# Antibody Fv variants against the pseudomurein-binding protein of Methanosphaera

Target, the Methanosphaera pseudomurein-binding protein: MKIKKEVKKELTKEEYSDFIKKVISINEKQKSMPSYVMIDDVKIYKNEYIEAIENVNKFILENGRHPETITIYVKRRRK

Starting Fv: VH: QVQLVQSGAEVKKPGASVKVSCKASGYTFTSSVIHWVRQAPGQGLEWVGWINPGNGNTFYAQKFRGRVTMTRDTSISTAYMELSRLRSDDTAVYYCARVYSKDENYQIEYWGRGTLVTVSS VL: QAVLTQPPSVSGAPGQRVTISCTGSSSDHVPFALTHWYQQLPGTAPKLLIYGNNRLDSGVPDRFSGSKSGTSASLAITGLQAEDEADYYCQSLDILLIEMVFGGGTQLTVL

The two are predicted to dock like this:
Amino acid sequence: MKIKKEVKKELTKEEYSDFIKKVISINEKQKSMPSYVMIDDVKIYKNEYIEAIENVNKFILENGRHPETITIYVKRRRK
Amino acid sequence: QVQLVQSGAEVKKPGASVKVSCKASGYTFTSSVIHWVRQAPGQGLEWVGWINPGNGNTFYAQKFRGRVTMTRDTSISTAYMELSRLRSDDTAVYYCARVYSKDENYQIEYWGRGTLVTVSS
Amino acid sequence: QAVLTQPPSVSGAPGQRVTISCTGSSSDHVPFALTHWYQQLPGTAPKLLIYGNNRLDSGVPDRFSGSKSGTSASLAITGLQAEDEADYYCQSLDILLIEMVFGGGTQLTVL
């Protein structure tokens, strides 16, 4: 199925780094990944930020450099 | 045909440094990241880090930060891994390896034959 | 500090099925990406068997298979043969630290 991806948030490299440090800190403290993280006033759910992390990691491993911008897309779950 | 040819075995004393080389052929050297993985005798595989030969960027496993330096010489398609302040538990076979990305995966498909580094007093 | 835990050893007789598990240090504690499996014969470099959880590398017999359920991955070998005696490693990526992580390895003995 082809779905147009809706942008939820765009991060600079520095904003992404701060977000990753926050996720690591929460994960270590509560022994589980956060179900969401607030960036500014935007709630980023786990499935949304995991996809962004995986895309960044793919880019780094394939290119040997960090992407300059990172896009987080809206993801939905249905019942 | 992809080949990764590594330098010969080394014997070092504690506190010294070792520099292992990895010469690539059969592909465009600057197009793929080179990983380094080590294996102590009778033990498992341990990832050390990677280098992008195109721009020289590196990323090291936390365990090795401050002791490892990865470099390359693009004119001879060769990557290097230097490990300093050696101790006996650094005794291992050190592999260089090329990630061949398939379907957005991060598997290692091409391994060098390994370089044994022995650290003994 | 992510770890992938494998049983240190497994064994089976020729023709049998064996499985090798690969589990993160805790279920949701350390996120891992796709899992890959390597075979290491004595005195040789590791060789890729399975990538992307369940895809066979070129030339690998289909009696090898991989699967992943939740945070645990498994390698299965059916129709076990003497030449399958080797060490087997799982590998993934700690997505937070961007570190490749190998399991501790499993020594397969064919009885």
């Amino acid at each position: 199925m082809k779905i147009k991806k809706e942008v939820k948030k765009e991060l600079t490299k520095e904003e992404y780094s701060d977000f990753i440090k926050k996720v690591i800190s929460i994960n270590e403290k509560q022994k589980s990944m956060p179900s969401y993280v607030m960036i500014d006033d935007v709630k980023i759910y786990k499935n949304e930020y995991i996809e962004a992390i995986e895309n960044v990691n793919k880019f780094i491993l394939e290119n040997g450099r960090h992407p300059e911008t990172i896009t987080i897309y809206v993801k939905r779950r249905r019942k | 045909q992809v080949q990764l040819v590594q330098s010969g075995a080394e014997v070092k004393k504690p506190g010294a440094s070792v520099k292992v080389s990895c010469k690539a052929s059969g592909y465009t050297f600057t197009s793929s990241v080179i990983h380094w993985v080590r294996q102590a005798p009778g033990q498992g595989l341990e990832w050390v880090g990677w280098i992008n030969p195109g721009n020289g960027n590196t990323f090291y496993a936390q365990k090795f930060r401050g002791r490892v330096t990865m470099t390359r010489d693009t004119s001879i398609s060769t990557a290097y891994m230097e490990l300093s302040r050696l101790r006996s538990d650094d005794t291992a076979v050190y592999y260089c390896a090329r990630v061949y990305s398939k379907d957005e995966n991060y598997q290692i498909e091409y391994w060098g034959r390994g370089t044994l580094v022995t650290v003994s007093s | 500090q992510a770890v992938l835990t494998q049983p240190p050893s497994v064994s089976g007789a020729p023709g049998q099925r064996v499985t090798i598990s690969c589990t993160g240090s805790s279920s949701d504690h350390v996120p891992f990406a796709l899992t890959h499996w390597y075979q290491q014969l004595p005195g040789t470099a590791p060789k890729l068997l399975i990538y992307g959880n369940n895809r066979l590398d070129s030339g690998v017999p289909d009696r090898f298979s991989g699967s992943k359920s939740g945070t645990s991955a498994s390698l299965a070998i059916t129709g076990l043969q003497a030449e399958d005696e080797a060490d087997y490693y799982c590998q993934s990526l700690d997505i937070l630290l961007i570190e490749m992580v190998f399991g501790g390895g499993t020594q397969l003995t064919v009885l």

All structures and effects on binding described here were computational predictions, and none was measured.

## The light-chain CDR1 and CDR3 loops

Step 1 made the replacement light L93->Y (numbering is sequential along each chain). According to the prediction, the variant bound worse than the starting design, which remained the baseline. Leucine had rested against target N57 and L61. The larger tyrosine may have crowded them, but the variant could not be placed reliably on the target.

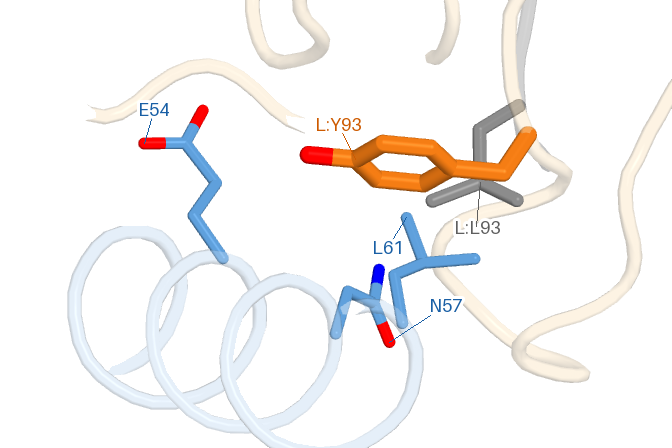
Light L93->Y, with the old side chain in gray, the new one in orange, and target E54, N57 and L61 in blue. The close-ups each come from a single predicted structure, whose polar contacts are dashed; the description keeps to bonds found in a majority of the models.

Introduced together in step 2, light V30->S and light P31->L improved predicted binding and were carried into the baseline. Valine had made no steady contact, whereas serine grazed target M33, K46 and I50. Proline had packed against target M33, which leucine only brushed. Light D28 gained a hydrogen bond to the target M33 backbone, and light I95 lost contact with target I50. The loop may have settled more favorably, although neither replacement could be credited alone.

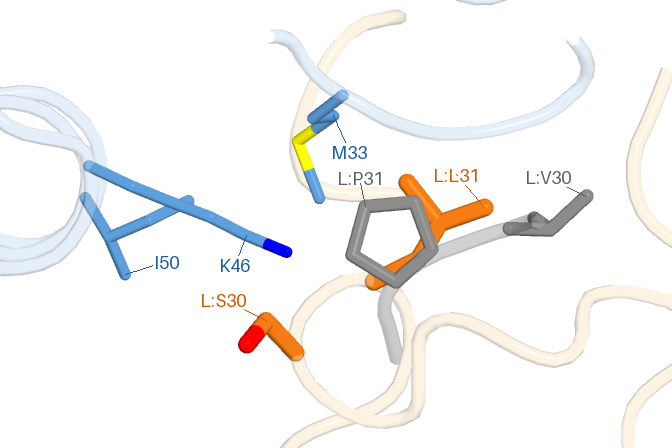
Light V30->S and P31->L near target M33, K46 and I50, with the old binder superimposed on the new pose.

## Heavy CDR3 and the light-chain contacts

Step 3 combined heavy Y106->D with light D28->V, and the result was far worse predicted binding. The tyrosine had packed against target K58 and L61. Light D28 had touched target M33, hydrogen-bonded to its backbone and formed a salt bridge with target K46. The variant had no dependable placement, and this step could not separate the cost of losing the ring from that of changing the charges.

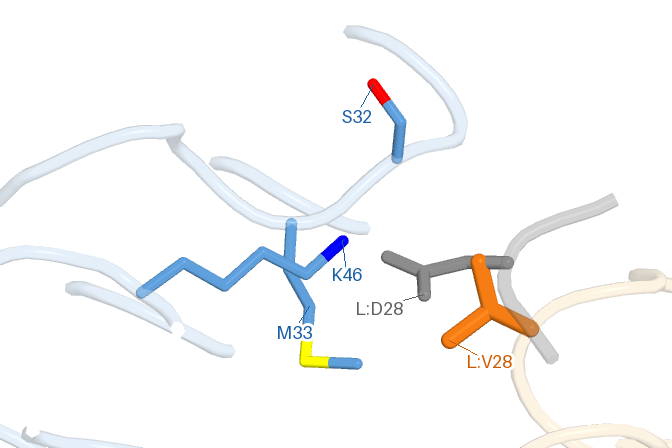
Light D28->V near target S32, M33 and K46, superimposed on the earlier pose.

Step 4, light L96->V, was judged a large loss for modelled binding. Leucine had lain against target V23, I24, N27 and M33, a mostly nonpolar patch. Valine is shorter and probably could not reach across it, though no reliable complex was available to confirm this.

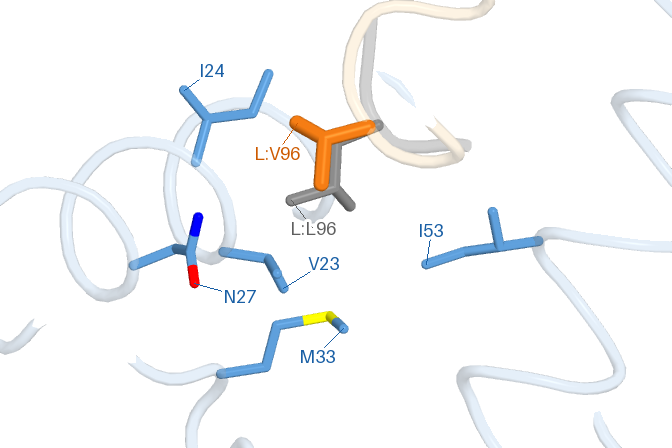
Light L96->V near target V23, I24, N27, M33 and I53, superimposed on the earlier pose.

In step 5, the form carrying heavy S101->I and light L96->N was predicted to perform far worse against the target than the baseline. The first replacement removed a serine that had hydrogen-bonded to target E62, and the second put a polar amide where leucine had met the patch around target I24. Either could have contributed, and the new contacts remained uncertain.

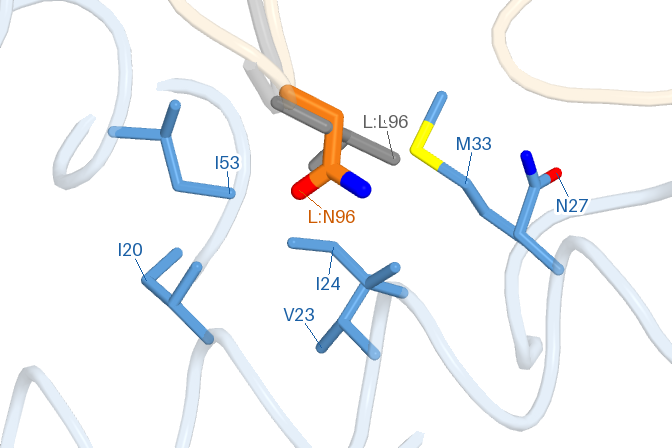
Light L96->N near target I20, V23, I24, N27, M33 and I53, superimposed on the earlier pose.

Step 6 made heavy Y106->D alone, and by prediction the variant bound far worse than the baseline, with no well-defined pose. Aspartate might have paired with target K58, but apparently could not substitute for a ring lying against that lysine and target L61. This replacement was thus sufficient for a large loss like that of step 3.

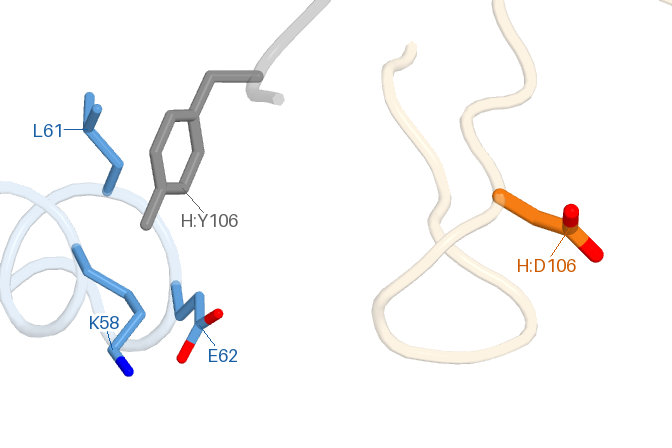
Heavy Y106->D near target K58, L61 and E62, superimposed on the earlier pose.

Introduced in step 7, light L96->I was a setback for computed binding. Isoleucine kept the contact with target I24 but lost target V23, N27 and M33, and heavy E104 no longer packed against target K58. Because leucine and isoleucine are isomers, the result suggested that shape mattered here as well as hydrophobicity.

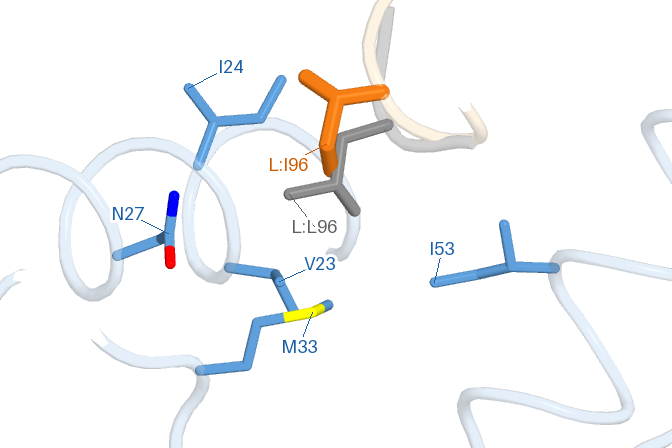
Light L96->I near target V23, I24, N27, M33 and I53.

Step 8 paired light S30->V with light I95->P, and predicted binding came out far worse. The restored valine made no steady contact. Proline preserved both the packing against target I53 and the backbone hydrogen bond to target N57. Elsewhere, packing was lost between light L96 and target V23 and between heavy E104 and target K58. Proline may have constrained its loop, but its effect was not separated from that of the valine.

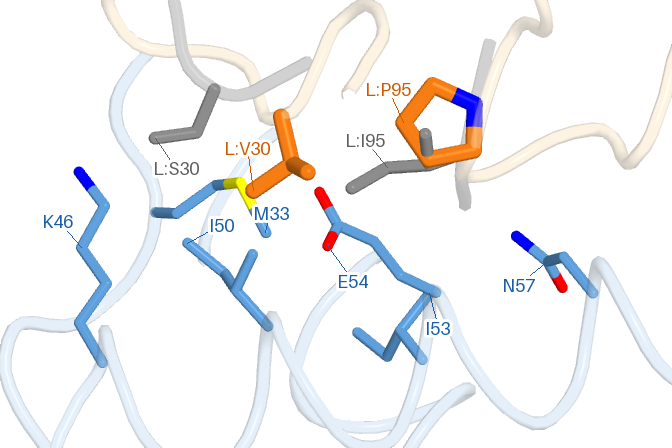
Light I95->P and S30->V near target M33, K46, I50, I53, E54 and N57.

## Around the target loops at M33 and G64

Step 9, heavy N57->L, counted as a loss for modelled binding. Asparagine had touched target G64 and hydrogen-bonded to its backbone. Leucine, whose side chain cannot form that bond, leaned on target R65 instead, while light S30 gained packing against target I50. The new packing apparently did not make up for the lost polar contact.

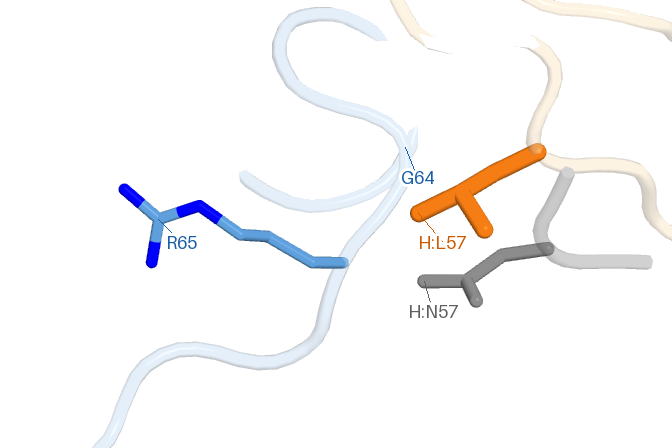
Heavy N57->L near target G64 and R65.

Against the target, the light S30->W form of step 10 was predicted to perform worse than the baseline. Serine had skimmed target M33, K46 and I50, yet the much larger tryptophan found no stable contact. Light M100 gained contact with target L61, but heavy S101 lost its hydrogen bond to target E62, and heavy E104 and Y106 stopped packing against target K58. Bulk at this position may have shifted the whole Fv.

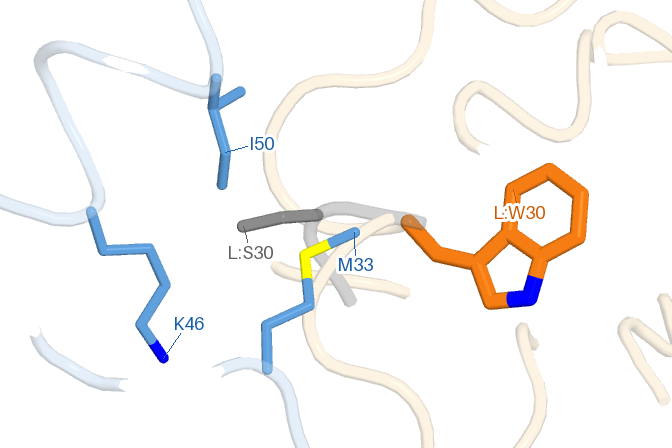
Light S30->W near target M33, K46 and I50.

According to the prediction for step 11, the light D28->K variant bound far worse than the baseline. Its pose was unresolved, but lysine could not preserve the salt bridge to target K46 and would be expected to repel that residue.

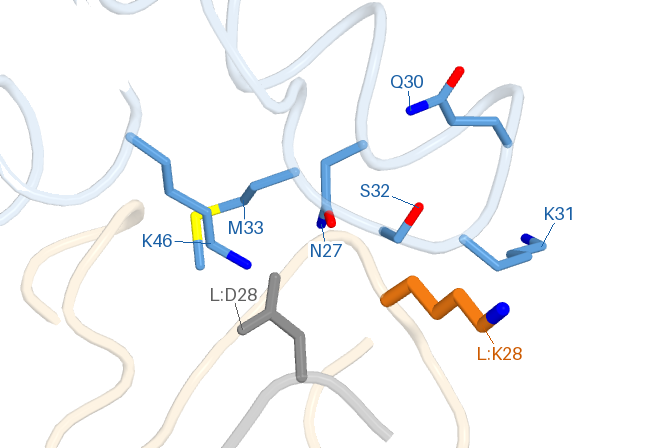
Light D28->K near target K31, S32, M33 and K46, superimposed on the earlier pose.

Introduced alone in step 12, light D28->V set predicted binding back. Valine still touched target M33 but lost the backbone hydrogen bond there and the salt bridge to target K46. Light F32 gained contact with target I50, while light L96 lost target V23. Together with step 11, this suggested that removing the negative charge was costly and reversing it more so.

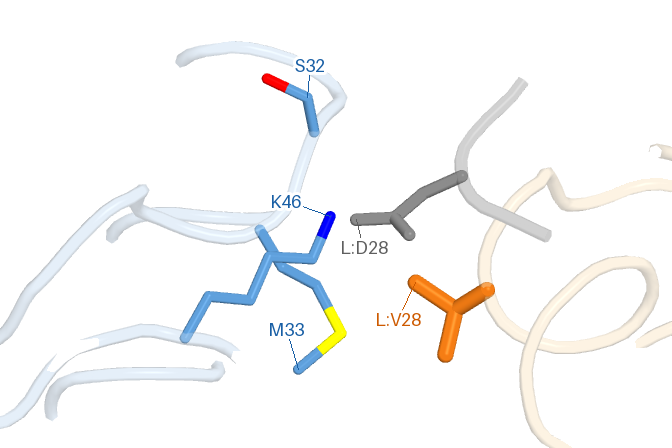
Light D28->V near target S32, M33 and K46.

Step 13 made light L96->S, and the outcome was far worse computed binding. No trustworthy pose emerged, but a small polar serine presumably left the patch at target V23, I24 and M33 uncovered. The baseline was still the design from step 2.

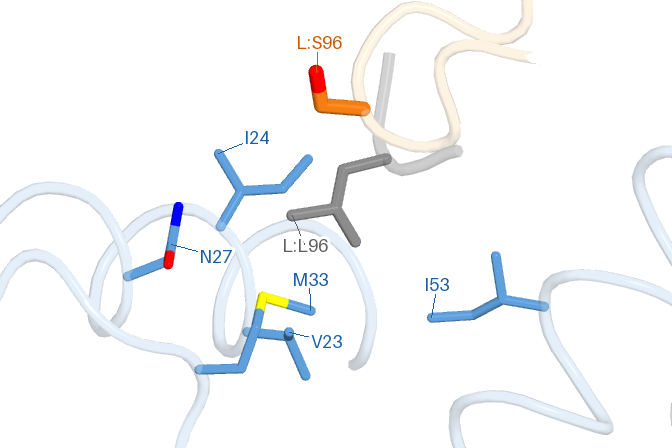
Light L96->S near target V23, I24, N27, M33 and I53.

## The target helix from E54 to L61

Step 14, heavy E104->R, was judged a large gain for predicted binding and joined the baseline. Glutamate had packed against target K58 and formed a salt bridge with it. Arginine instead lay against target E54, formed a salt bridge there and hydrogen-bonded to target N55. Light D28 also gained contact with target S32. The reach and positive charge of arginine appeared to suit this site, outweighing the loss of the heavy S101 hydrogen bond to target E62 and of heavy Y106 packing against target K58.

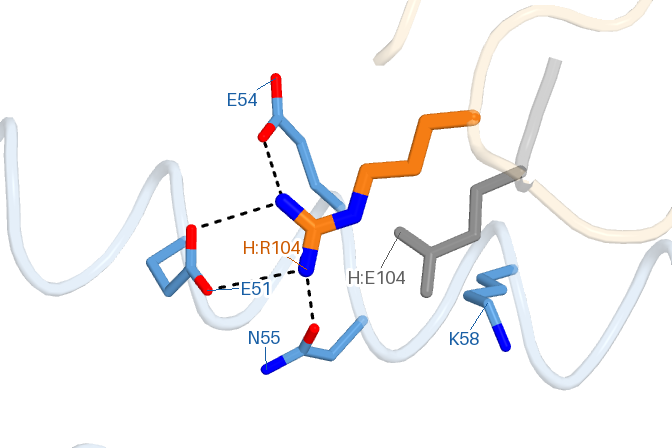
Heavy E104->R near target E51, E54, N55 and K58.

In step 15, the heavy V33->L form was predicted to perform better than the baseline and replaced it. Valine had scarcely reached target L61, whereas the longer leucine packed against it. Light L93 also gained packing there, while heavy N57 lost its packing against target G64 but kept the hydrogen bond. Fuller burial of target L61 was the likely benefit.

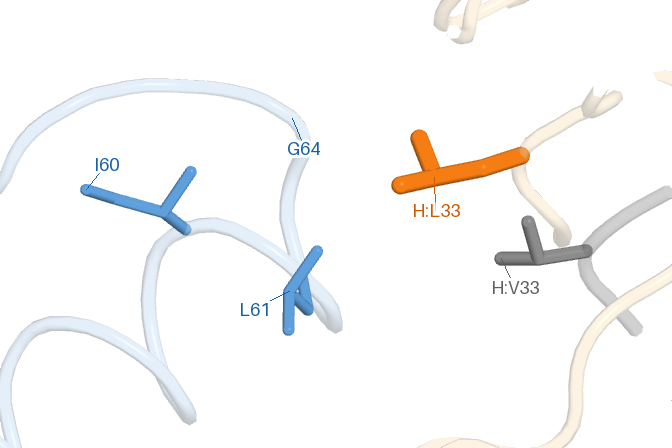
Heavy V33->L near target I60, L61 and G64.

Step 16 made light I98->D, which by prediction bound far worse than the baseline. Isoleucine had contacted target N57 and L61, and aspartate retained only the former. Heavy R104 lost its salt bridge to target E54, and light D28 lost its contact with target S32 and its hydrogen bond to target M33. A charge beside the nonpolar target L61 may have unsettled the wider interface.

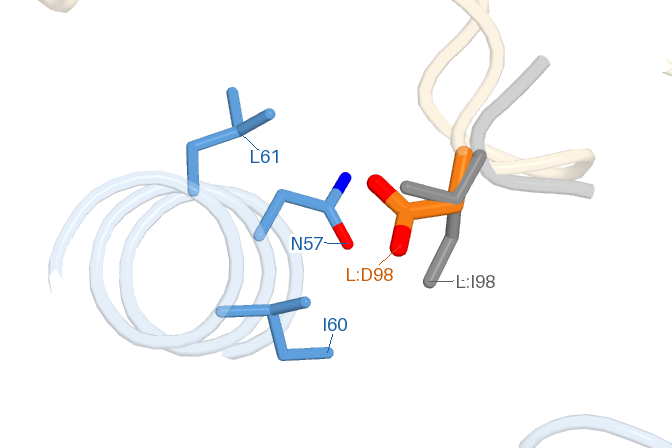
Light I98->D near target N57, I60 and L61.

## The assembled interface

The best design was that of step 15, which carried light V30->S, light P31->L, heavy E104->R and heavy V33->L. It was predicted to bind far better than the start, and its interface was modelled with confidence.

Final Fv: VH: QVQLVQSGAEVKKPGASVKVSCKASGYTFTSSLIHWVRQAPGQGLEWVGWINPGNGNTFYAQKFRGRVTMTRDTSISTAYMELSRLRSDDTAVYYCARVYSKDRNYQIEYWGRGTLVTVSS VL: QAVLTQPPSVSGAPGQRVTISCTGSSSDHSLFALTHWYQQLPGTAPKLLIYGNNRLDSGVPDRFSGSKSGTSASLAITGLQAEDEADYYCQSLDILLIEMVFGGGTQLTVL

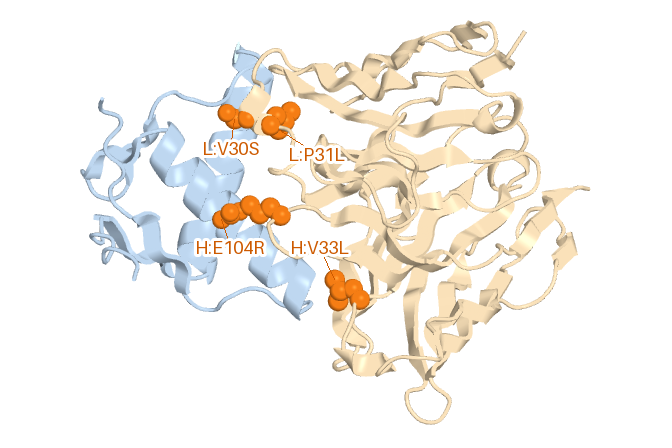
The final complex, with the target in pale blue, the binder in pale orange, and side chains that differ from the start as orange spheres.

The predictions favored a nonpolar and aromatic surround for target L61, supplied by heavy L33, W50 and Y106 and light L93 and I98, with light I95 nearby on target I53. The patch around target I24 was best served by light L96, which outranked isoleucine, valine and serine.

The favored polar contacts were an acid at light 28 facing target K46, an arginine at heavy 104 facing target E54, and an asparagine at heavy 57 bonded to the target G64 backbone. Heavy N52 bonded to the target N63 backbone but, like heavy W50, was never varied. Serine at light 30 was favored in combination with leucine at light 31.

The predictions argued against aspartate at heavy 106 or light 98, bulky aromatics at light 30 or 93, shorter or beta-branched residues at light 96, and the loss of the polar contacts at light 28 and heavy 57.